Mutations in an antibody Fv against a winged helix family transcriptional regulator

The target is a winged helix family transcriptional regulator from Erysipelotrichaceae, possibly a single domain of it: MMTNYPSKSRYVALEGAIVYDSQTQTIRTPKTIVALTPSERRIVRRLVENQGEVVSREQLMLDLWNTSEYIGEGTLTTHISRLRRKLKRQIGCGLIQTVKGKGYKLPKR

The starting Fv, numbered sequentially along each chain: VH: EVQLVQSGAEVKKPGASVKVSCKASGYTFTSNYMHWVRQAPGQGLEWMGRINPNSGDTNYAQKFQGRVTMTRDTSISTAYMELSRLRSDDTAVYYCARNGFFYWGQGTLVTVSS VL: QSVLTQPPSVSEAPRQRVTISCSGSSSNMGGDAIHWYQQLPGKAPKLLIYYNNLRSAGVSDRFSGSKSGTSASLAISGLQSEDEADYYCAADSDNSPGLVFGGGTKLTVL

Computed backbone of the complex, before any changes:
């Protein structure tokens, strides 16, 4: 494993002047940092890794709870809703788009 | 659509104070710091300070400490910057800018002359 | 306070490429993100480049940014007359509540 060759860019462009900082696992604007809880980090990381593509609810549930059969499908919706509200409150943009019947995505710039 | 609309131009004498307003719309006013930046004629941009509109907490650049006061009125989504004991070298355009520095007010010219 | 040094002016012919430099110390650029602003006469600054090399929404790909150590650059290719403006770099430190602006560079397209 070659751990010291260049990796992906530290800052991943999101909507507007918002970035994902892959080194600190935070969402940022100039002069604002949104810290993420462990579950929020798992959601955001998956969405950023697949930016522009739909990530299924099943995949996000596996990331959060290591099972898609958990009765927490309503719990996933709650996590996404809370995260979206937190982002709107702190940086003015909810970022995460619901794709009805399929899952969620972070749009490309 | 996010907008920051500032109060109109002012002419002041040395020793007076000026209070510039910045009315925000199109977002939750209390969710973002508001910054103030000034620009003297023919000069560059100079950060003056910021206010957390939720708590009212401020940070001021050292140069303005003791002369600047930043406040807000959350009921009308408006931030204020007051500069006291004005001097002729305080003549400048004063801007408000929301955290992110993507959205700026249109600027307010303050002229200080004897 | 930290100082970011920019050339006071640069000029270049239409359709050519120009580079605007921004130099600082390790205390204000070594680990800091650099942003770039365009200011047209009589207008508020407009964010062009943020976090060293990311283009703001609606900004042409003729504009690009880079950073290496204590030096950053804004490059503009395919110069057009509407690119005539003042350009500012700004350092964004987690240890500071505000941006530190460079002195600005006036671009003339001849």

All structures and binding effects here are predictions rather than measurements, and they may be mistaken.

1. Light-chain D92T with S93K is computed to be unfavorable relative to the starting design. These CDR-L3 mutations remove a negative charge and add a positive one. Neither the start nor the mutant settles into a reliable position on the target, so no contacts explain the result. The start remains the working design.

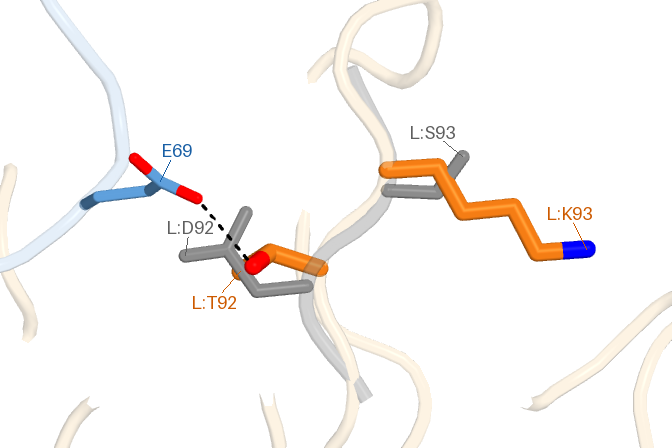
Light-chain D92T and S93K near target E69, with the old binder laid onto the new pose, old side chains in gray, new ones in orange and target residues in blue. The close-ups each come from a single predicted structure, whose polar contacts are dashed; the description keeps to bonds found in a majority of the models.

2. Heavy-chain G100F with light-chain L54F is also computed to be unfavorable. The first puts a bulky ring in place of a flexible CDR-H3 glycine, and the second enlarges a hydrophobic side chain in CDR-L2. The binding mode stays uncertain, and the two effects cannot be separated.

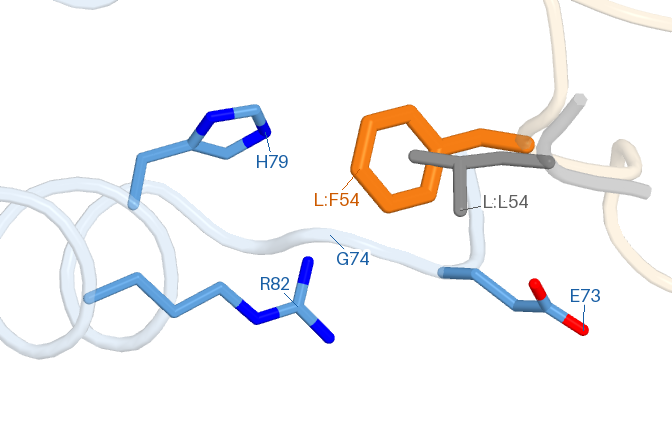
Light-chain L54F with target E73, G74, H79 and R82, the old binder laid onto the new pose.

3. For light-chain D92E with L99F, the computed effect is unfavorable. Both CDR-L3 side chains grow while keeping their character, one acidic and one hydrophobic. The added reach yields no dependable placement, and neither mutation is kept.

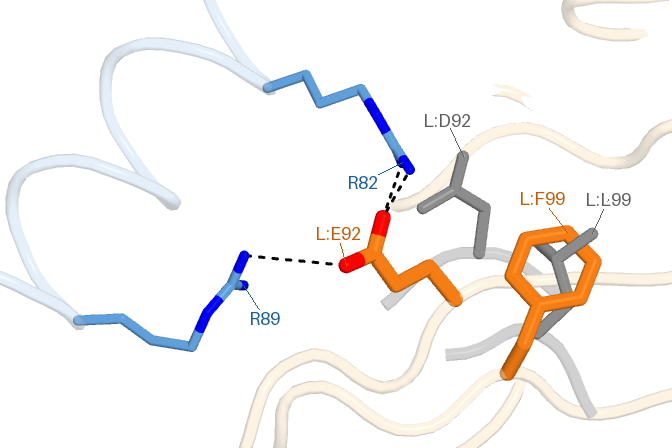
Light-chain D92E and L99F with target R82 and R89, the old binder laid onto the new pose.

4. Heavy-chain F101Y with light-chain Y50H is computed to be unfavorable. One adds a hydroxyl to a CDR-H3 ring, while the other puts a smaller, more polar ring at the framework position just before CDR-L2. The model still cannot place the Fv with confidence, which leaves the cause open.

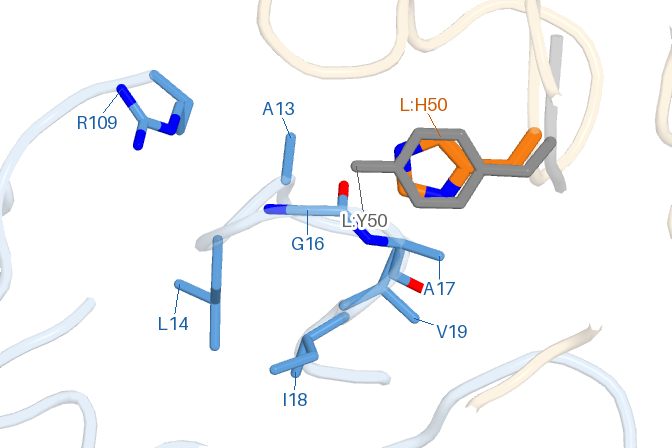
Light-chain Y50H with target A13, G16, A17, V19, R109 and their neighbors.

5. Heavy-chain F101W, made alone, is computed to be unfavorable. The result belongs to this one mutation, so a larger aromatic at this CDR-H3 position does not help the starting design. With no trustworthy complex, it cannot be traced to a particular clash or lost contact.

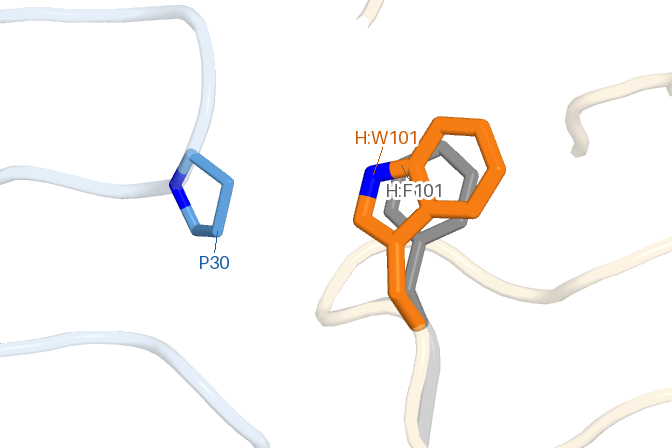
Heavy-chain F101W near target P30, the old binder laid onto the new pose.

6. Combining heavy-chain R50K with light-chain D94T is computed to be unfavorable. Lysine keeps the positive charge in CDR-H2 but offers fewer hydrogen-bond donors, and threonine removes an acid from CDR-L3. The pose remains unresolved, and both original residues stay.

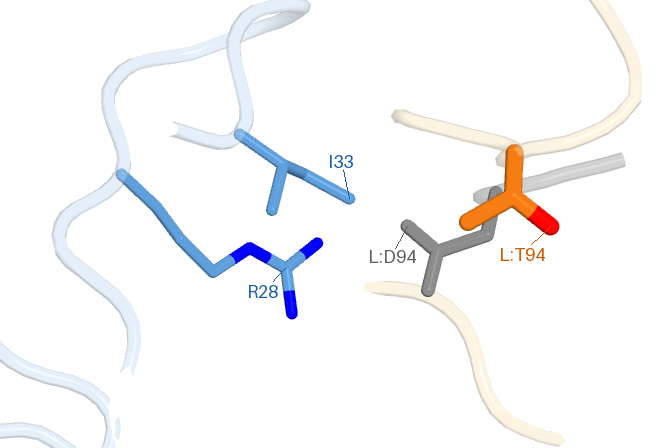
Light-chain D94T with target R28 and I33.

7. Light-chain Y50A with P97W gives an unfavorable computed result. The pair strips a ring from the framework beside CDR-L2 and replaces a backbone-constraining proline in CDR-L3 with the largest side chain. Again there are no reliable contacts to compare.

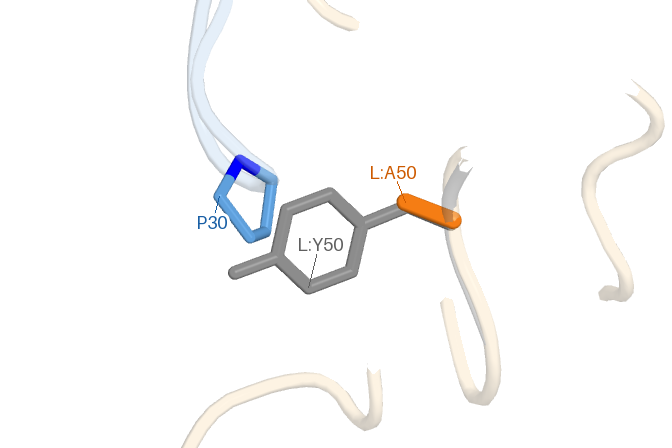
Light-chain Y50A near target P30, the old binder laid onto the new pose.

8. Heavy-chain S31P with F101I is computed to be unfavorable. Proline restricts the CDR-H1 backbone, and isoleucine replaces a flat CDR-H3 ring with a branched side chain. No defined complex emerges to explain the outcome, and the start is still the working design.

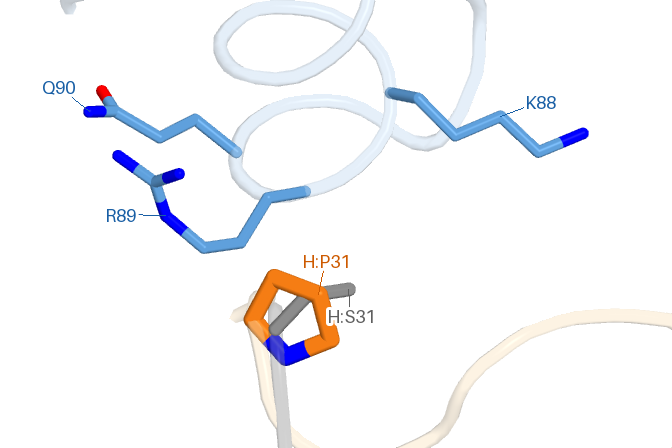
Heavy-chain S31P with target K88, R89 and Q90.

9. Heavy-chain S31F with light-chain Y51F is computed to be strongly favorable. Where the start has no settled binding mode, this mutant has one. Light-chain F51, in CDR-L2, lies against target Y11, V19, R28, T29 and P30, a patch made mostly of strand residues. Heavy-chain F31, in CDR-H1, rests on K88 in a target helix. The strand patch offers an aromatic ring, a valine and a proline, so it plausibly suits phenylalanine better than tyrosine, whose hydroxyl is costly to bury without a partner. F51 has the broader footprint, but this mutant cannot divide the credit. Both mutations enter the working design.

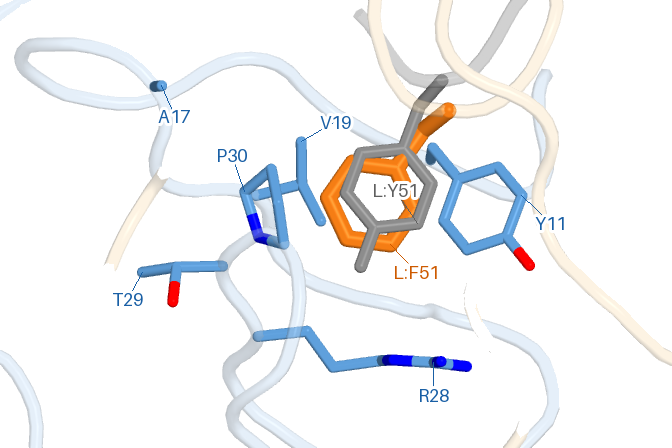
Light-chain Y51F with target Y11, A17, V19, R28, T29 and P30.

10. Light-chain F51V is computed to be strongly unfavorable. The ring that spanned target Y11, V19, R28, T29 and P30 gives way to a short branched side chain, and the complex loses its defined pose even though heavy-chain F31 is still present. Hydrophobicity alone is evidently not enough. The likely requirement is a broad, flat group that reaches across the whole patch, and F51 stays.

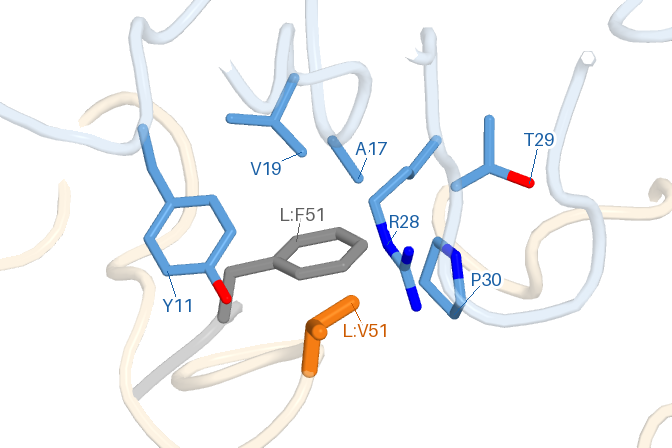
Light-chain F51V with target Y11, A17, V19, R28, T29 and P30.

11. Light-chain S96N is computed to be about neutral. This CDR-L3 position hydrogen-bonds to target K31 through its own backbone, both as serine and as asparagine. That probably explains why exchanging one small polar side chain for another matters so little. The working design keeps serine.

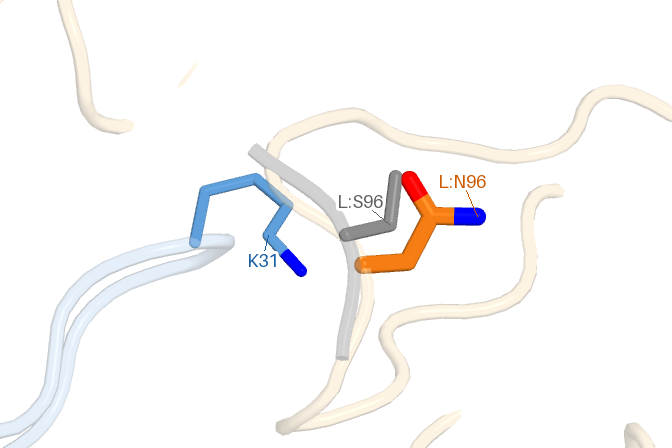
Light-chain S96N beside target K31.

12. Light-chain L54F, on its own, is computed to be favorable. Leucine at this CDR-L2 position touches only target A13, whereas phenylalanine covers Y11, V12, A13 and V19. It shares Y11 and V19 with light-chain F51, so the gain probably comes from extending one continuous nonpolar contact over the target's strands. The same mutation was part of the unfavorable mutant 2, but there it came with heavy-chain G100F and had no established interface to extend. F54 joins the working design.

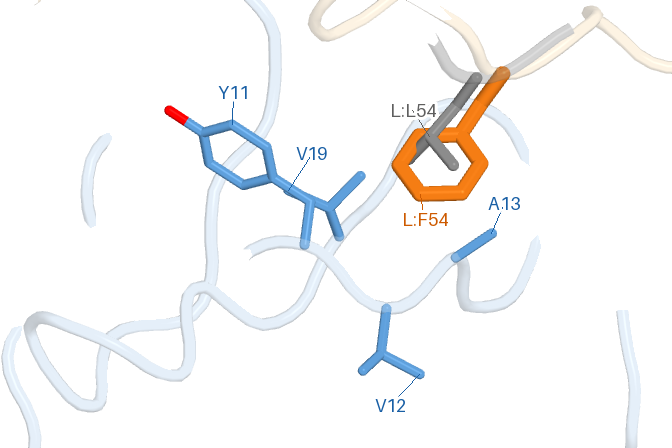
Light-chain L54F with target Y11, V12, A13 and V19.

13. The computed effect of heavy-chain R98P with light-chain S93D is unfavorable. Heavy-chain position 98 has no persistent contact with the target as either residue, and light-chain position 93 keeps its backbone hydrogen bond to target K31. The contacts therefore do not account for the decline. Proline might distort the base of CDR-H3, or another acid might sit poorly between light-chain D92 and D94. Neither mutation is kept.

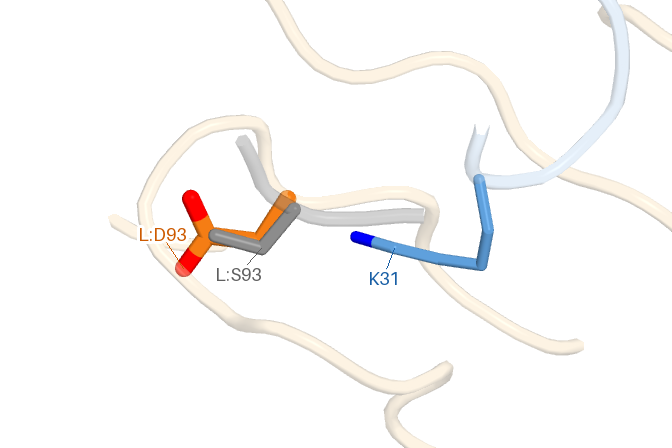
Light-chain S93D beside target K31.

14. Heavy-chain N99K with F102I is computed to be strongly unfavorable. In CDR-H3, N99 hydrogen-bonds to target T32, while lysine loses that bond and only grazes target I91 and G92. I102 picks up a contact with target A17, where F102 had no lasting one, but this does not rescue the mutant. A long, positive side chain seems a poor substitute for a short amide on a surface already rich in lysine and arginine. Removing the F102 ring could also disturb the Fv's own packing, so the loss cannot be assigned to N99K alone.

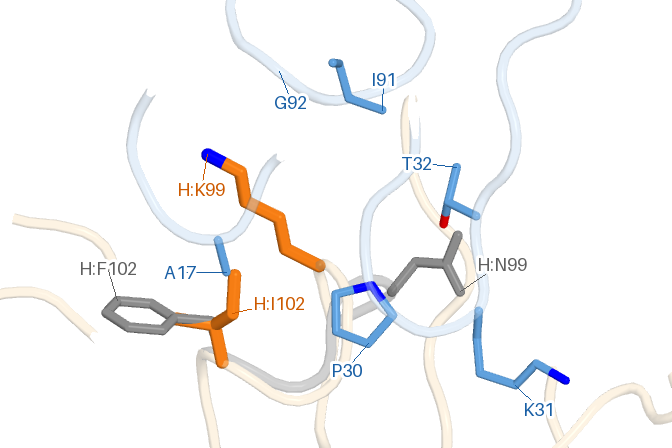
Heavy-chain N99K and F102I with target A17, P30, K31, T32, I91 and G92.

15. Light-chain D92L with S93T is computed to be strongly unfavorable. In the working design, D92 packs against target P30 and K31, hydrogen-bonds to the K31 backbone and forms a salt bridge with its side chain. S93 adds a backbone hydrogen bond to the same lysine. The mutant has no dependable pose at all. Leucine is close to aspartate in shape but can supply neither of its polar interactions, which makes D92L the likelier cause, although S93T is not tested separately. D92 and S93 stay.

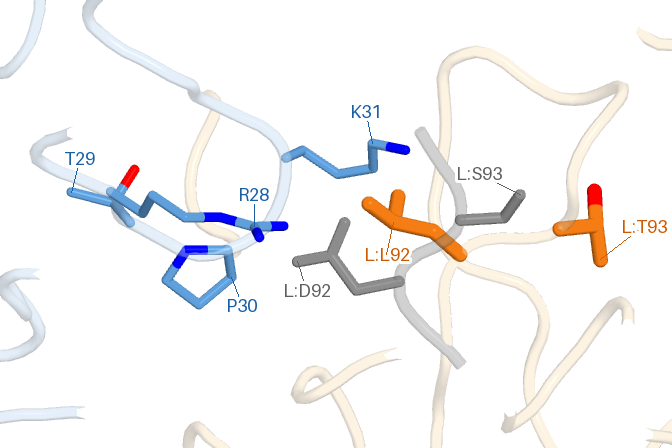
Light-chain D92L and S93T with target R28, T29, P30 and K31, the mutant laid onto the working design's pose.

16. Heavy-chain F31S with light-chain S93I is computed to be unfavorable. Heavy-chain F31 now rests on target R89, and the restored serine still touches that residue. Light-chain I93 retains the backbone hydrogen bond to target K31. Since the partners are unchanged, the explanation is uncertain: serine may cover less of the arginine, or a branched side chain may fit CDR-L3 poorly. The pose survives without F31, which supports light-chain F51 as the more important anchor from mutant 9. The working design is unchanged.

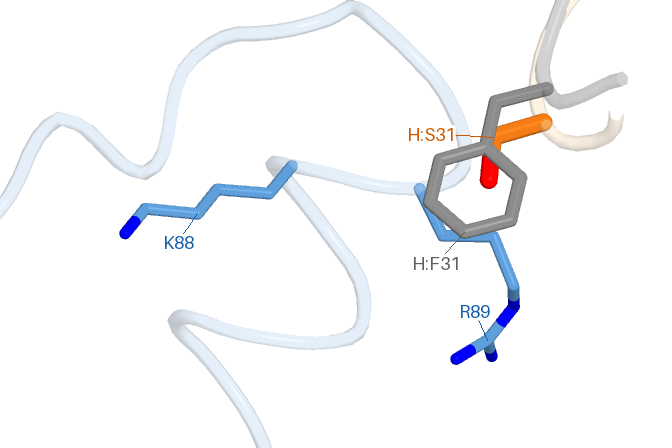
Heavy-chain F31S with target K88 and R89.

17. Light-chain Y50F with S96N is computed to be favorable. Framework Y50 packs against target A17 and V19 and hydrogen-bonds to the backbone of G16. Phenylalanine gives up that bond, keeps both packing contacts and adds one with target R109. N96 makes the same backbone hydrogen bond to target K31 as serine did. Because S96N alone was about neutral in mutant 11, Y50F is the probable source of the gain, though that comparison predates F54. The hydroxyl's bond may be worth less than a nonpolar ring that can settle against the arginine. Both mutations are carried forward.

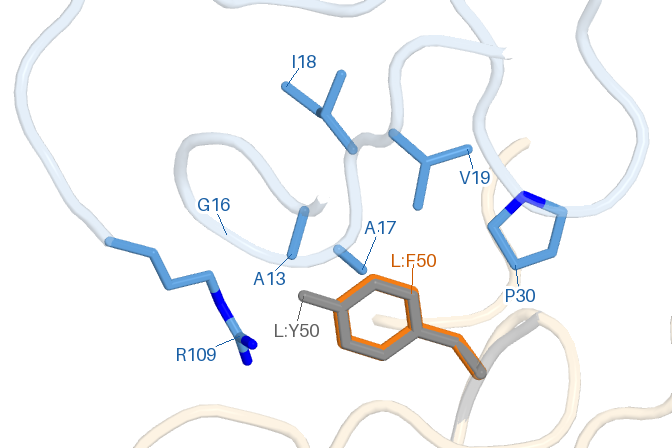
Light-chain Y50F with target A13, G16, A17, V19, P30 and R109.

18. Light-chain S93H with L99I is computed to be unfavorable. H93 preserves the backbone hydrogen bond to target K31, but I99 only brushes the lysine that L99 packed against. Other CDR-L3 contacts shift too: light-chain D92 trades its salt bridge with target K31 for one with R28, and light-chain G98 gains a backbone hydrogen bond to K31. The new interactions apparently do not repay the looser hold on the lysine side chain. Either mutation could drive the rearrangement, and neither is kept.

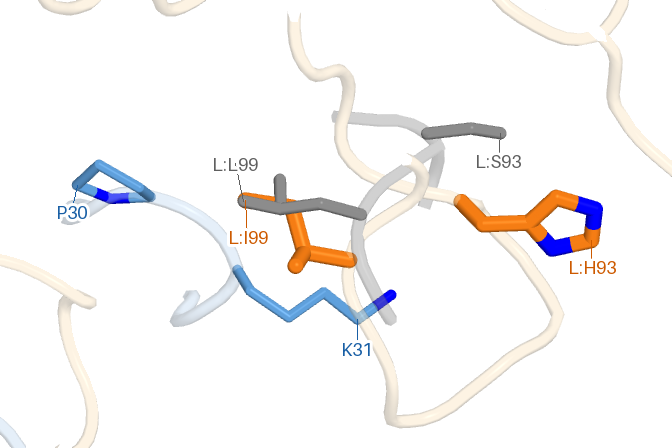
Light-chain S93H and L99I with target P30 and K31.

The best design overall is mutant 17, which carries heavy-chain S31F and light-chain Y50F, Y51F, L54F and S96N. It is computed to be much more favorable than the start, and its predicted interface is moderately confident.

Its sequence is: VH: EVQLVQSGAEVKKPGASVKVSCKASGYTFTFNYMHWVRQAPGQGLEWMGRINPNSGDTNYAQKFQGRVTMTRDTSISTAYMELSRLRSDDTAVYYCARNGFFYWGQGTLVTVSS VL: QSVLTQPPSVSEAPRQRVTISCSGSSSNMGGDAIHWYQQLPGKAPKLLIFFNNFRSAGVSDRFSGSKSGTSASLAISGLQSEDEADYYCAADSDNNPGLVFGGGTKLTVL

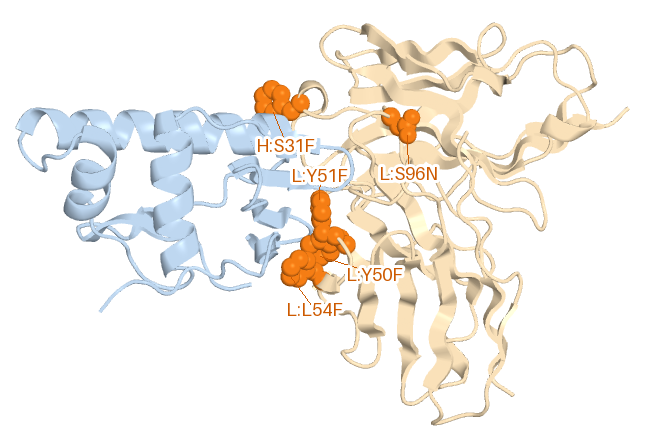
The whole final complex, with the target in pale blue, the binder in pale orange and the side chains that differ from the start as orange spheres.

The predictions favor a binder that covers the target's strand surface with nonpolar rings. Light-chain F51 is the best-supported anchor, spanning target Y11, V19, R28, T29 and P30. Light-chain F54 extends the coverage to V12 and A13, and F50 to A17 and R109, with all three rings meeting V19. Phenylalanine is preferred to valine at 51 and to leucine at 54. It also appears better than tyrosine at 50 and 51, though those comparisons come from paired mutations.

The neighboring target loop at P30 and K31 calls for charge pairing and hydrogen bonds. The predictions favor an aspartate at light-chain 92 to engage K31, with light-chain L99 and heavy-chain F101 packed against that lysine and the backbones of light-chain 93 and 96 bonded to it. Serine and asparagine both serve at 96. Every mutant that replaces S93 fares worse, but each carries a second mutation. Around this loop, light-chain D94 pairs with target R28, light-chain H35 and the heavy-chain G100 backbone meet P30, and heavy-chain N99 bonds to T32. Further out, heavy-chain F31 rests on target R89 and the light-chain R55 backbone bonds to R109.

The clearest change to avoid is shrinking light-chain F51. On the less direct evidence of paired mutations, the predictions also argue against removing the acid at light-chain 92, placing a lysine at heavy-chain 99, introducing proline at heavy-chain 98 and loosening the CDR-L3 packing around target K31.